Client: The target is a tetratricopeptide repeat protein from Clostridium sporogenes.

Target sequence: MHIKRTYIYIELLEKIIKIDESDEYLYEEIINGYILLKEFKKAIEYCNRYFEKFKKSEKPYLLIMKIYFINKNRTKFNKVLEKLKESNIILNKDSLNLIKFWLEGEI

Starting minibinder: SELSPVEQEAIKTILESIAVYLGMTPEQKKRIKGLWKVAKKAILEGKPENAPLIAYLISEMKKVLAAYYAQ

Structure prediction before any mutation:
């Protein structure tokens, strides 16, 4: 992983998202970039922006759960999972399998 | 590793097109976004064999910019 190149990549994405806020994929790329850099505070900040912009998307929940899975924070992982359950969002097969994988691995 | 001259030129061209993006036509916006996507990933990879691809992407982005400036 090229740390310097990853920061340049994120900087470009951050400039693009300011002029095209409607592209959900840009949020995912920025967040996953900050996760790779272990910049979890920034990743969470962008997850919150993602949630505010796309209130019916399960993806920001999954990204926050990924952060807490990586950090072995079982308590916060479970709190986010409960919020996702309360949201009544219908999860696709890939999302359900990912949650199952995390639950079997650390919890 | 450090950015190559072609990678630096690509970044400059991306940044120039970002600066004028809001004034572009819908067709220009669609084209430049596709070019950004490929170019930024090629730069992230940092592979020397991507140099011809990056040079091509610069040329294509400059064509969009030229069309924008001509209108």
């Amino acid at each position: 992983m090229h740390i310097k190149r990853t920061y340049i990549y994120i900087e470009l994405l951050e400039k693009i998202i300011k002029i095209d806020e409607s592209d959900e994929y840009l949020y995912e790329e920025i967040i996953n970039g900050y996760i790779l850099l272990k910049e979890f505070k920034k990743a969470i900040e962008y997850c919150n922006r993602y949630f505010e912009k796309f209130k019916k998307s399960e993806k920001p929940y999954l990204l926050i759960m990924k952060i807490y899975f990586i950090n072995k924070n079982r308590t916060k992982f479970n709190k986010v999972l409960e919020k996702l359950k309360e949201s009544n969002i219908i999860l696709n097969k890939d999302s359900l399998n990912l949650i199952k994988f995390w639950l079997e691995g650390e919890i | 590793s450090e950015l190559s001259p072609v990678e630096q030129e690509a970044i400059k061209t991306i940044l120039e097109s970002i600066a004028v993006y809001l004034g572009m036509t819908p067709e220009q916006k669609k084209r430049i976004k596709g070019l950004w996507k490929v170019a930024k990933k090629a730069i992230l990879e940092g592979k020397p064999e991507n140099a011809p691809l990056i040079a091509y992407l610069i040329s294509e982005m400059k064509k969009v910019l030229a069309a924008y400036y001509a209108q």

Consultant: The structures and binding effects discussed here are all computed, and only experiments could confirm them.

Client: What do E2L, E7R and E45Q do together?

Consultant: Predicted affinity decreases sharply, and the complex cannot be modelled reliably. In the starting binder, Glu7 forms a salt bridge with target Arg5, Glu2 makes a backbone hydrogen bond to it, and Glu45 just grazes target His2. An arginine facing Arg5 could repel it, though the three mutations aren't separated.

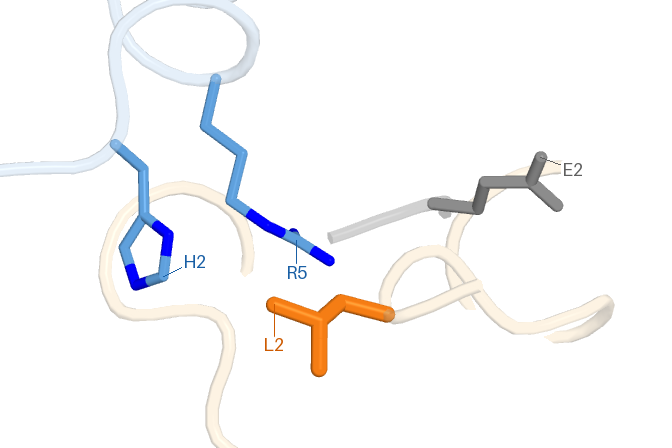
E2L laid onto the earlier pose, with the old side chain gray, the new one orange, and target His2 and Arg5 blue. The close-ups each come from a single predicted structure, whose polar contacts are dashed; the text follows the consensus of the predictions, so the two can differ.

Client: How about L22E, I43E and L44R?

Consultant: This variant comes out far behind in the prediction, with no dependable placement. Binder Leu44 normally rests against target Arg5 and Tyr9, Ile43 has a backbone hydrogen bond to Arg5, and Leu22 brushes target Ile19. Replacing three hydrophobic side chains with charged ones plausibly disrupts the packing.

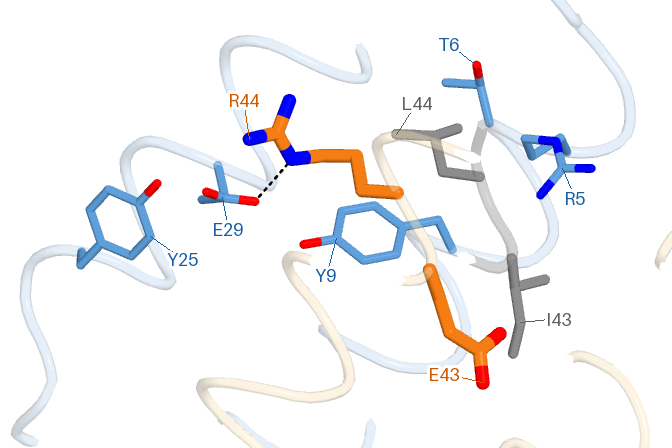
L44R and I43E beside target Arg5, Thr6 and Tyr9.

Client: And Y21F, R31K and L53Q?

Consultant: The variant is predicted to bind more weakly. Binder Phe21 keeps tyrosine's contact with target Ile19, and positions 31 and 53 have no consistent target partner before or after. The contacts don't explain the loss.

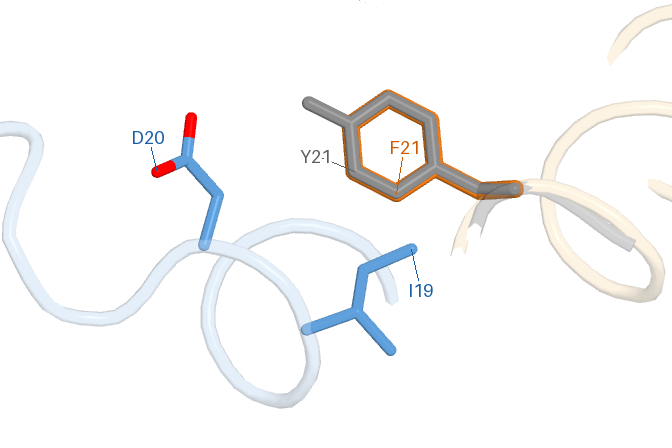
Y21F with target Ile19 and Asp20.

Client: What does L15E do alone?

Consultant: Predicted affinity is about level, so the starting design remains the baseline. Binder Leu15 lies against target Leu12 and Lys15, whereas glutamate makes a salt bridge with that lysine. Binder Trp36 also loses target Ile19. The new charge pair may offset the lost packing.

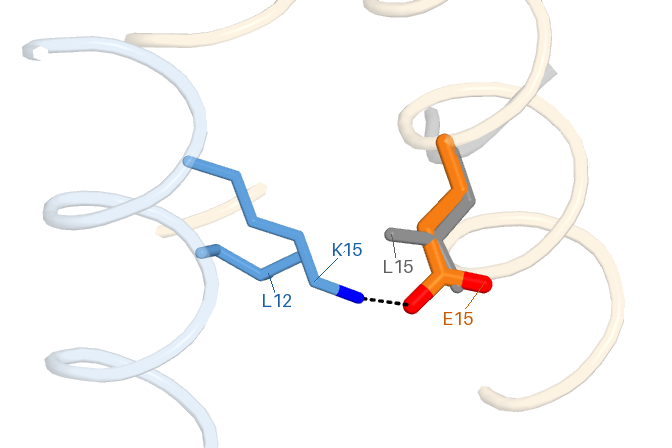
L15E with target Leu12 and Lys15.

Client: What about Y21D, L44F and E45N?

Consultant: Predicted affinity decreases greatly, and the binding arrangement becomes uncertain. Aspartate removes the binder ring that meets target Ile19, while phenylalanine may fit poorly where leucine meets target Arg5 and Tyr9. Binder Glu45 has little contact to lose, but no single mutation can be blamed.

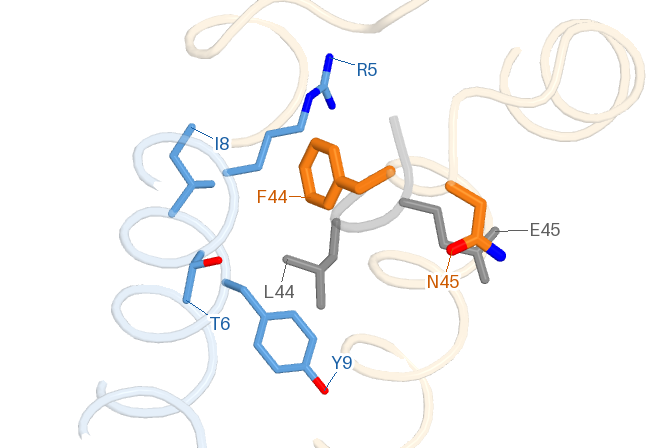
L44F and E45N laid onto the earlier pose, near target Arg5, Thr6, Ile8 and Tyr9.

Client: How does L3A fare?

Consultant: It is predicted to bind far more weakly. Leu3, in the binder's opening loop, nestles against target Ile8, and with alanine no reliable complex emerges. A methyl group is probably too short to maintain that hydrophobic contact.

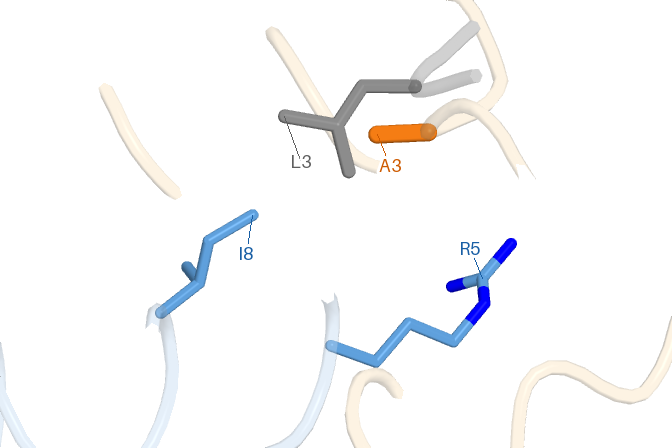
L3A beside target Arg5 and Ile8.

Client: What happens with K62E?

Consultant: It comes out behind in the prediction. Position 62, on the binder's third helix, makes no lasting target contact with either side chain, so the interface offers no direct explanation.

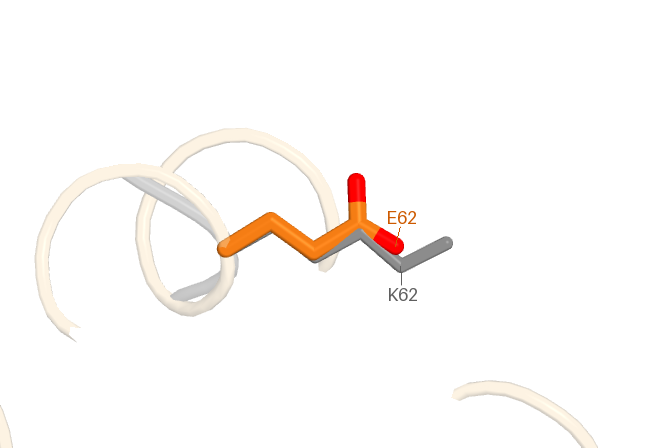
K62E, with no target residue near enough to draw.

Client: And K33F?

Consultant: Predicted affinity decreases steeply. Lys33, on the binder's second helix, forms a salt bridge with target Asp20. Phenylalanine cannot pair with that acidic loop residue, which may be why the variant finds no convincing placement.

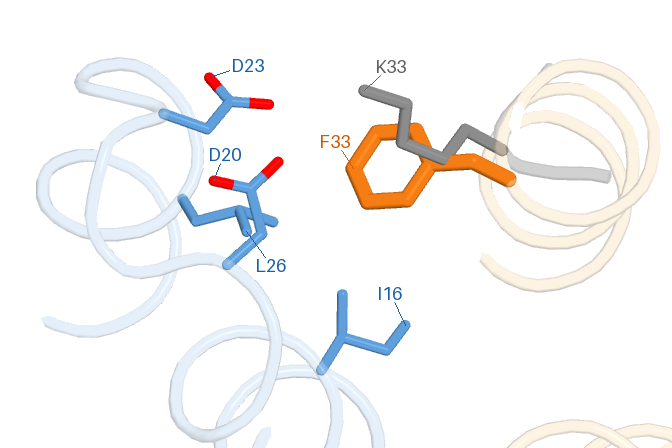
K33F with target Ile16, Asp20, Asp23 and Leu26.

Client: What comes of E2A, E7N and Y21H?

Consultant: The prediction puts this variant far behind, without a trustworthy bound structure. Binder Asn7 lacks the charge for the salt bridge to target Arg5, and His21 offers target Ile19 a smaller, more polar ring. Either could matter, while alanine could in principle keep position 2's backbone hydrogen bond.

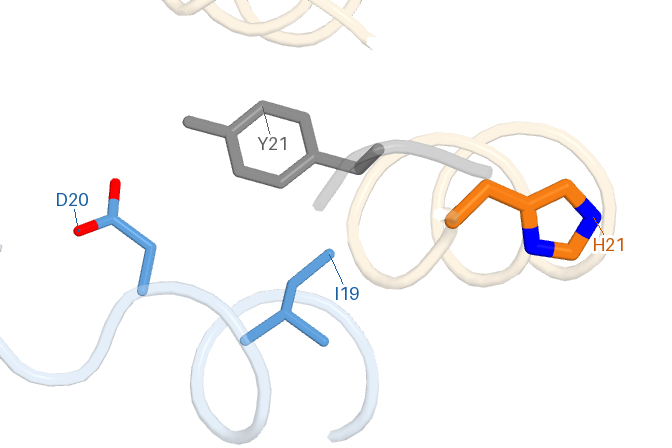
Y21H laid onto the earlier pose, near target Ile19 and Asp20.

Client: How does K40F compare?

Consultant: Predicted affinity increases, and this becomes the baseline. Lys40, on the binder's second helix, touches target Tyr9 and Leu13 and pairs with Glu29. Phenylalanine gives up the salt bridge but also reaches target Leu12 and Ile16, suggesting that this patch prefers a hydrophobic partner. Elsewhere, binder Leu22 and Lys37 gain contacts with target Ile19 and Tyr25 respectively, while binder Ile14 loses target Leu12 and Trp36 loses Ile19.

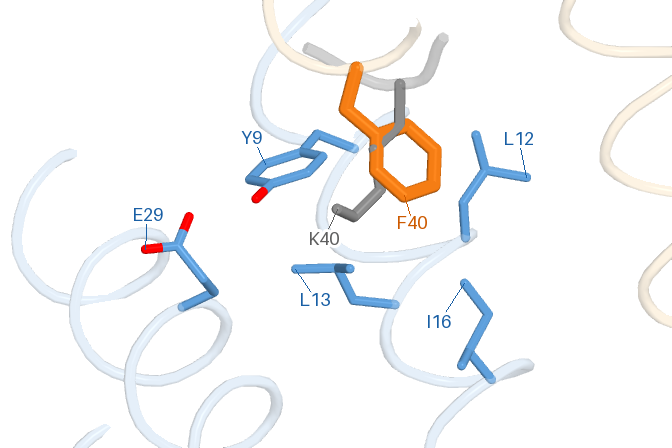
K40F among target Tyr9, Leu12, Leu13, Ile16 and Glu29.

Client: What does L3Y do on that baseline?

Consultant: It is predicted to bind much more weakly. Tyrosine still meets target Ile8 and adds Arg5, and binder Tyr21 gains target Asp20. However, binder Ser1 loses a hydrogen bond to Arg5, and binder Ile18 parts from target Lys15. The bulkier ring may shift how the binder sits.

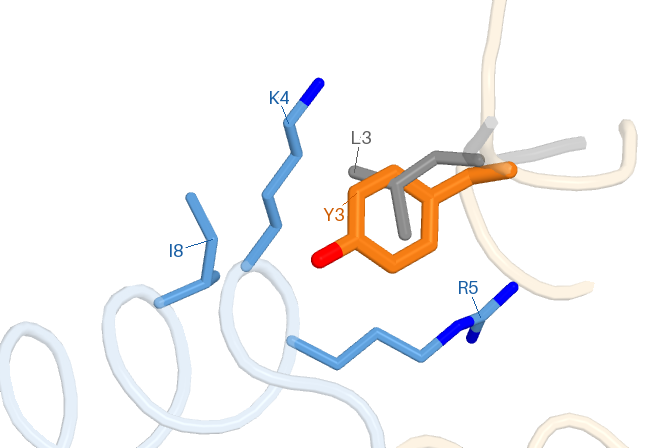
L3Y with target Lys4, Arg5 and Ile8.

Client: What about L22K?

Consultant: The prediction is essentially unchanged, and the baseline stays. Binder Lys22 leans on target Ile19 as leucine does, presumably through the hydrocarbon part of its side chain, and binder Tyr21 picks up target Asp20.

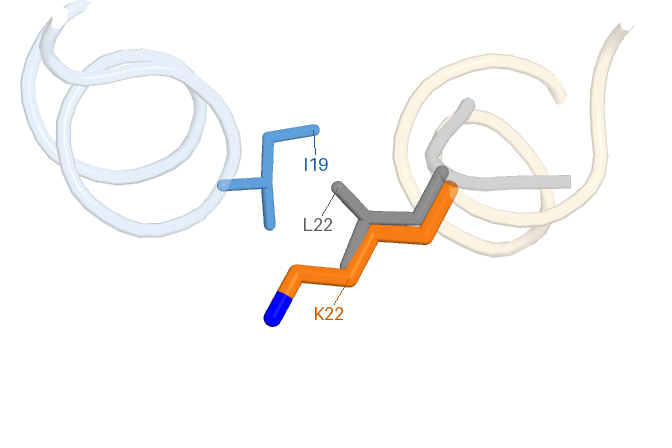
L22K beside target Ile19.

Client: And L15E, L22K and F40M combined?

Consultant: This variant is predicted to bind more tightly, so all three mutations enter the baseline. Binder Met40 covers the same target patch as phenylalanine, Glu15 trades packing for a salt bridge with target Lys15, and Lys22 keeps target Ile19. Binder Ile14, Tyr21 and Lys41 gain contacts with target Leu12, Asp20 and Tyr9 respectively. Flexible methionine might let the helices settle better. Still, although L15E and L22K each look neutral alone, F40M isn't isolated, so the credit belongs to the combination.

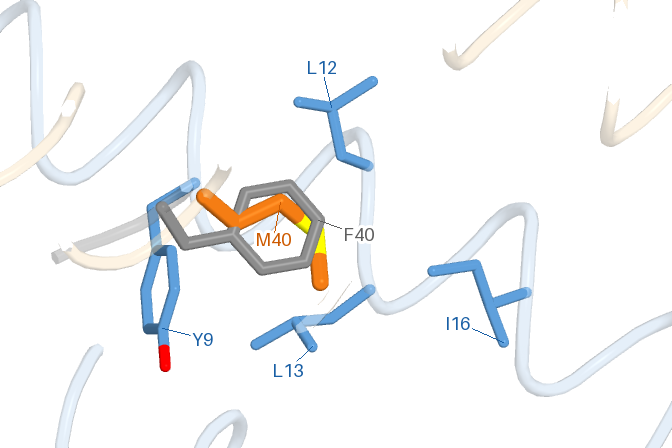
F40M among target Tyr9, Leu12, Leu13 and Ile16.

Client: How do E2Y, I11K and K22T fare?

Consultant: They come out about even in the prediction and aren't kept. Binder Tyr2 touches target Lys4 in place of the backbone hydrogen bond to Arg5, and Thr22 only skims target Ile19. Binder Lys11 keeps target Leu12 and adds Ile8, but sits near the positive target Lys15. Similarly, binder Glu15 gains Leu12 but approaches the negative target Glu11. Gains and penalties may cancel.

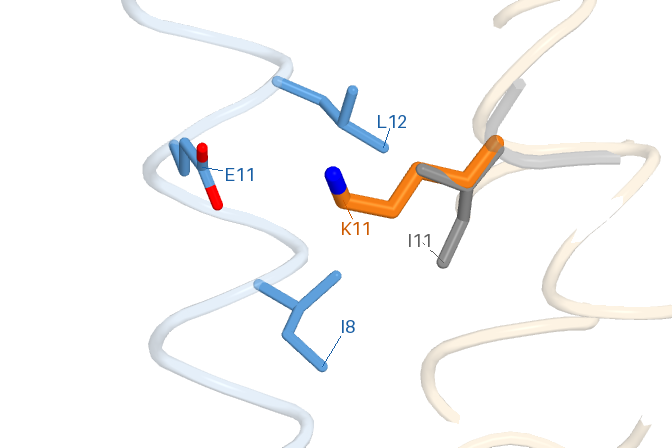
I11K with target Ile8, Glu11 and Leu12.

Client: What does E2A do by itself?

Consultant: Predicted affinity holds roughly steady, and the baseline keeps Glu2. Alanine preserves the hydrogen bond to target Arg5, as expected of a backbone interaction. This hints that E7N or Y21H drives the earlier loss involving E2A, though the baseline differs.

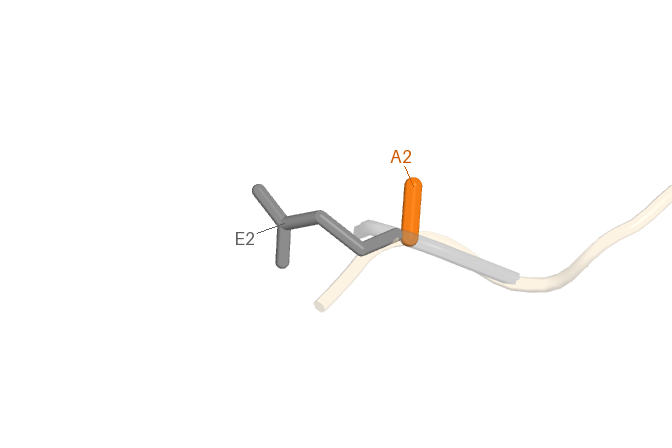
E2A, with no target residue close enough to show.

Client: And K41A?

Consultant: Predicted binding is much the same, so the baseline stands. Binder Lys41 lies against target Tyr9 and forms a salt bridge with Glu29, while alanine scarcely reaches Tyr9. Those contacts seem dispensable, perhaps because pairing charges also carries a cost in lost hydration.

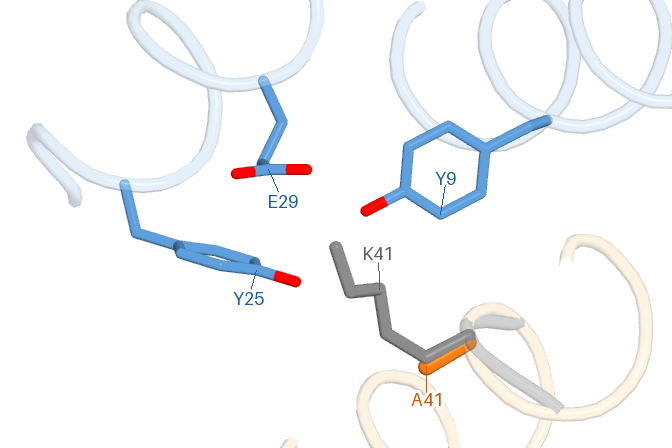
K41A with target Tyr9, Tyr25 and Glu29.

Client: Which design is best overall?

Consultant: The one carrying L15E, L22K and K40M relative to the start. It is predicted to bind far more tightly than the starting design, with a confidently modelled interface.

Its sequence: SELSPVEQEAIKTIEESIAVYKGMTPEQKKRIKGLWKVAMKAILEGKPENAPLIAYLISEMKKVLAAYYAQ

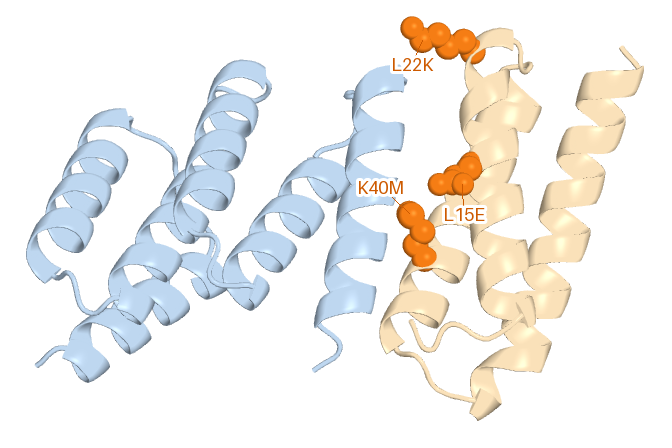
The whole final complex, with the target pale blue, the binder pale orange and the side chains changed from the start as orange spheres.

Client: So what does this target want from a binder?

Consultant: The predictions favor hydrophobic coverage of the target's helical face from Ile8 to Ile19, with a salt bridge at each end. At binder position 40, they favor a sizeable nonpolar side chain, methionine or phenylalanine, over target Tyr9, Leu12, Leu13 and Ile16. Binder Leu3 suits target Ile8, and binder Ile11, Ile14, Ile18 and Trp36 extend the nonpolar surface. Binder Lys33 is worth keeping opposite target Asp20. The predictions also support keeping binder Glu7 against target Arg5, along with binder Tyr21, Ile43 and Leu44, though that evidence comes only from combined mutations.

There is more freedom at binder positions 2 and 41, which accept alanine, at 15, which takes leucine or glutamate, and at 22, which takes leucine or lysine. The predictions argue against alanine or tyrosine at 3, phenylalanine at 33 and, for unclear reasons, glutamate at 62. They also disfavor the combinations that remove the negative charge at 7 or put charges at 43 and 44.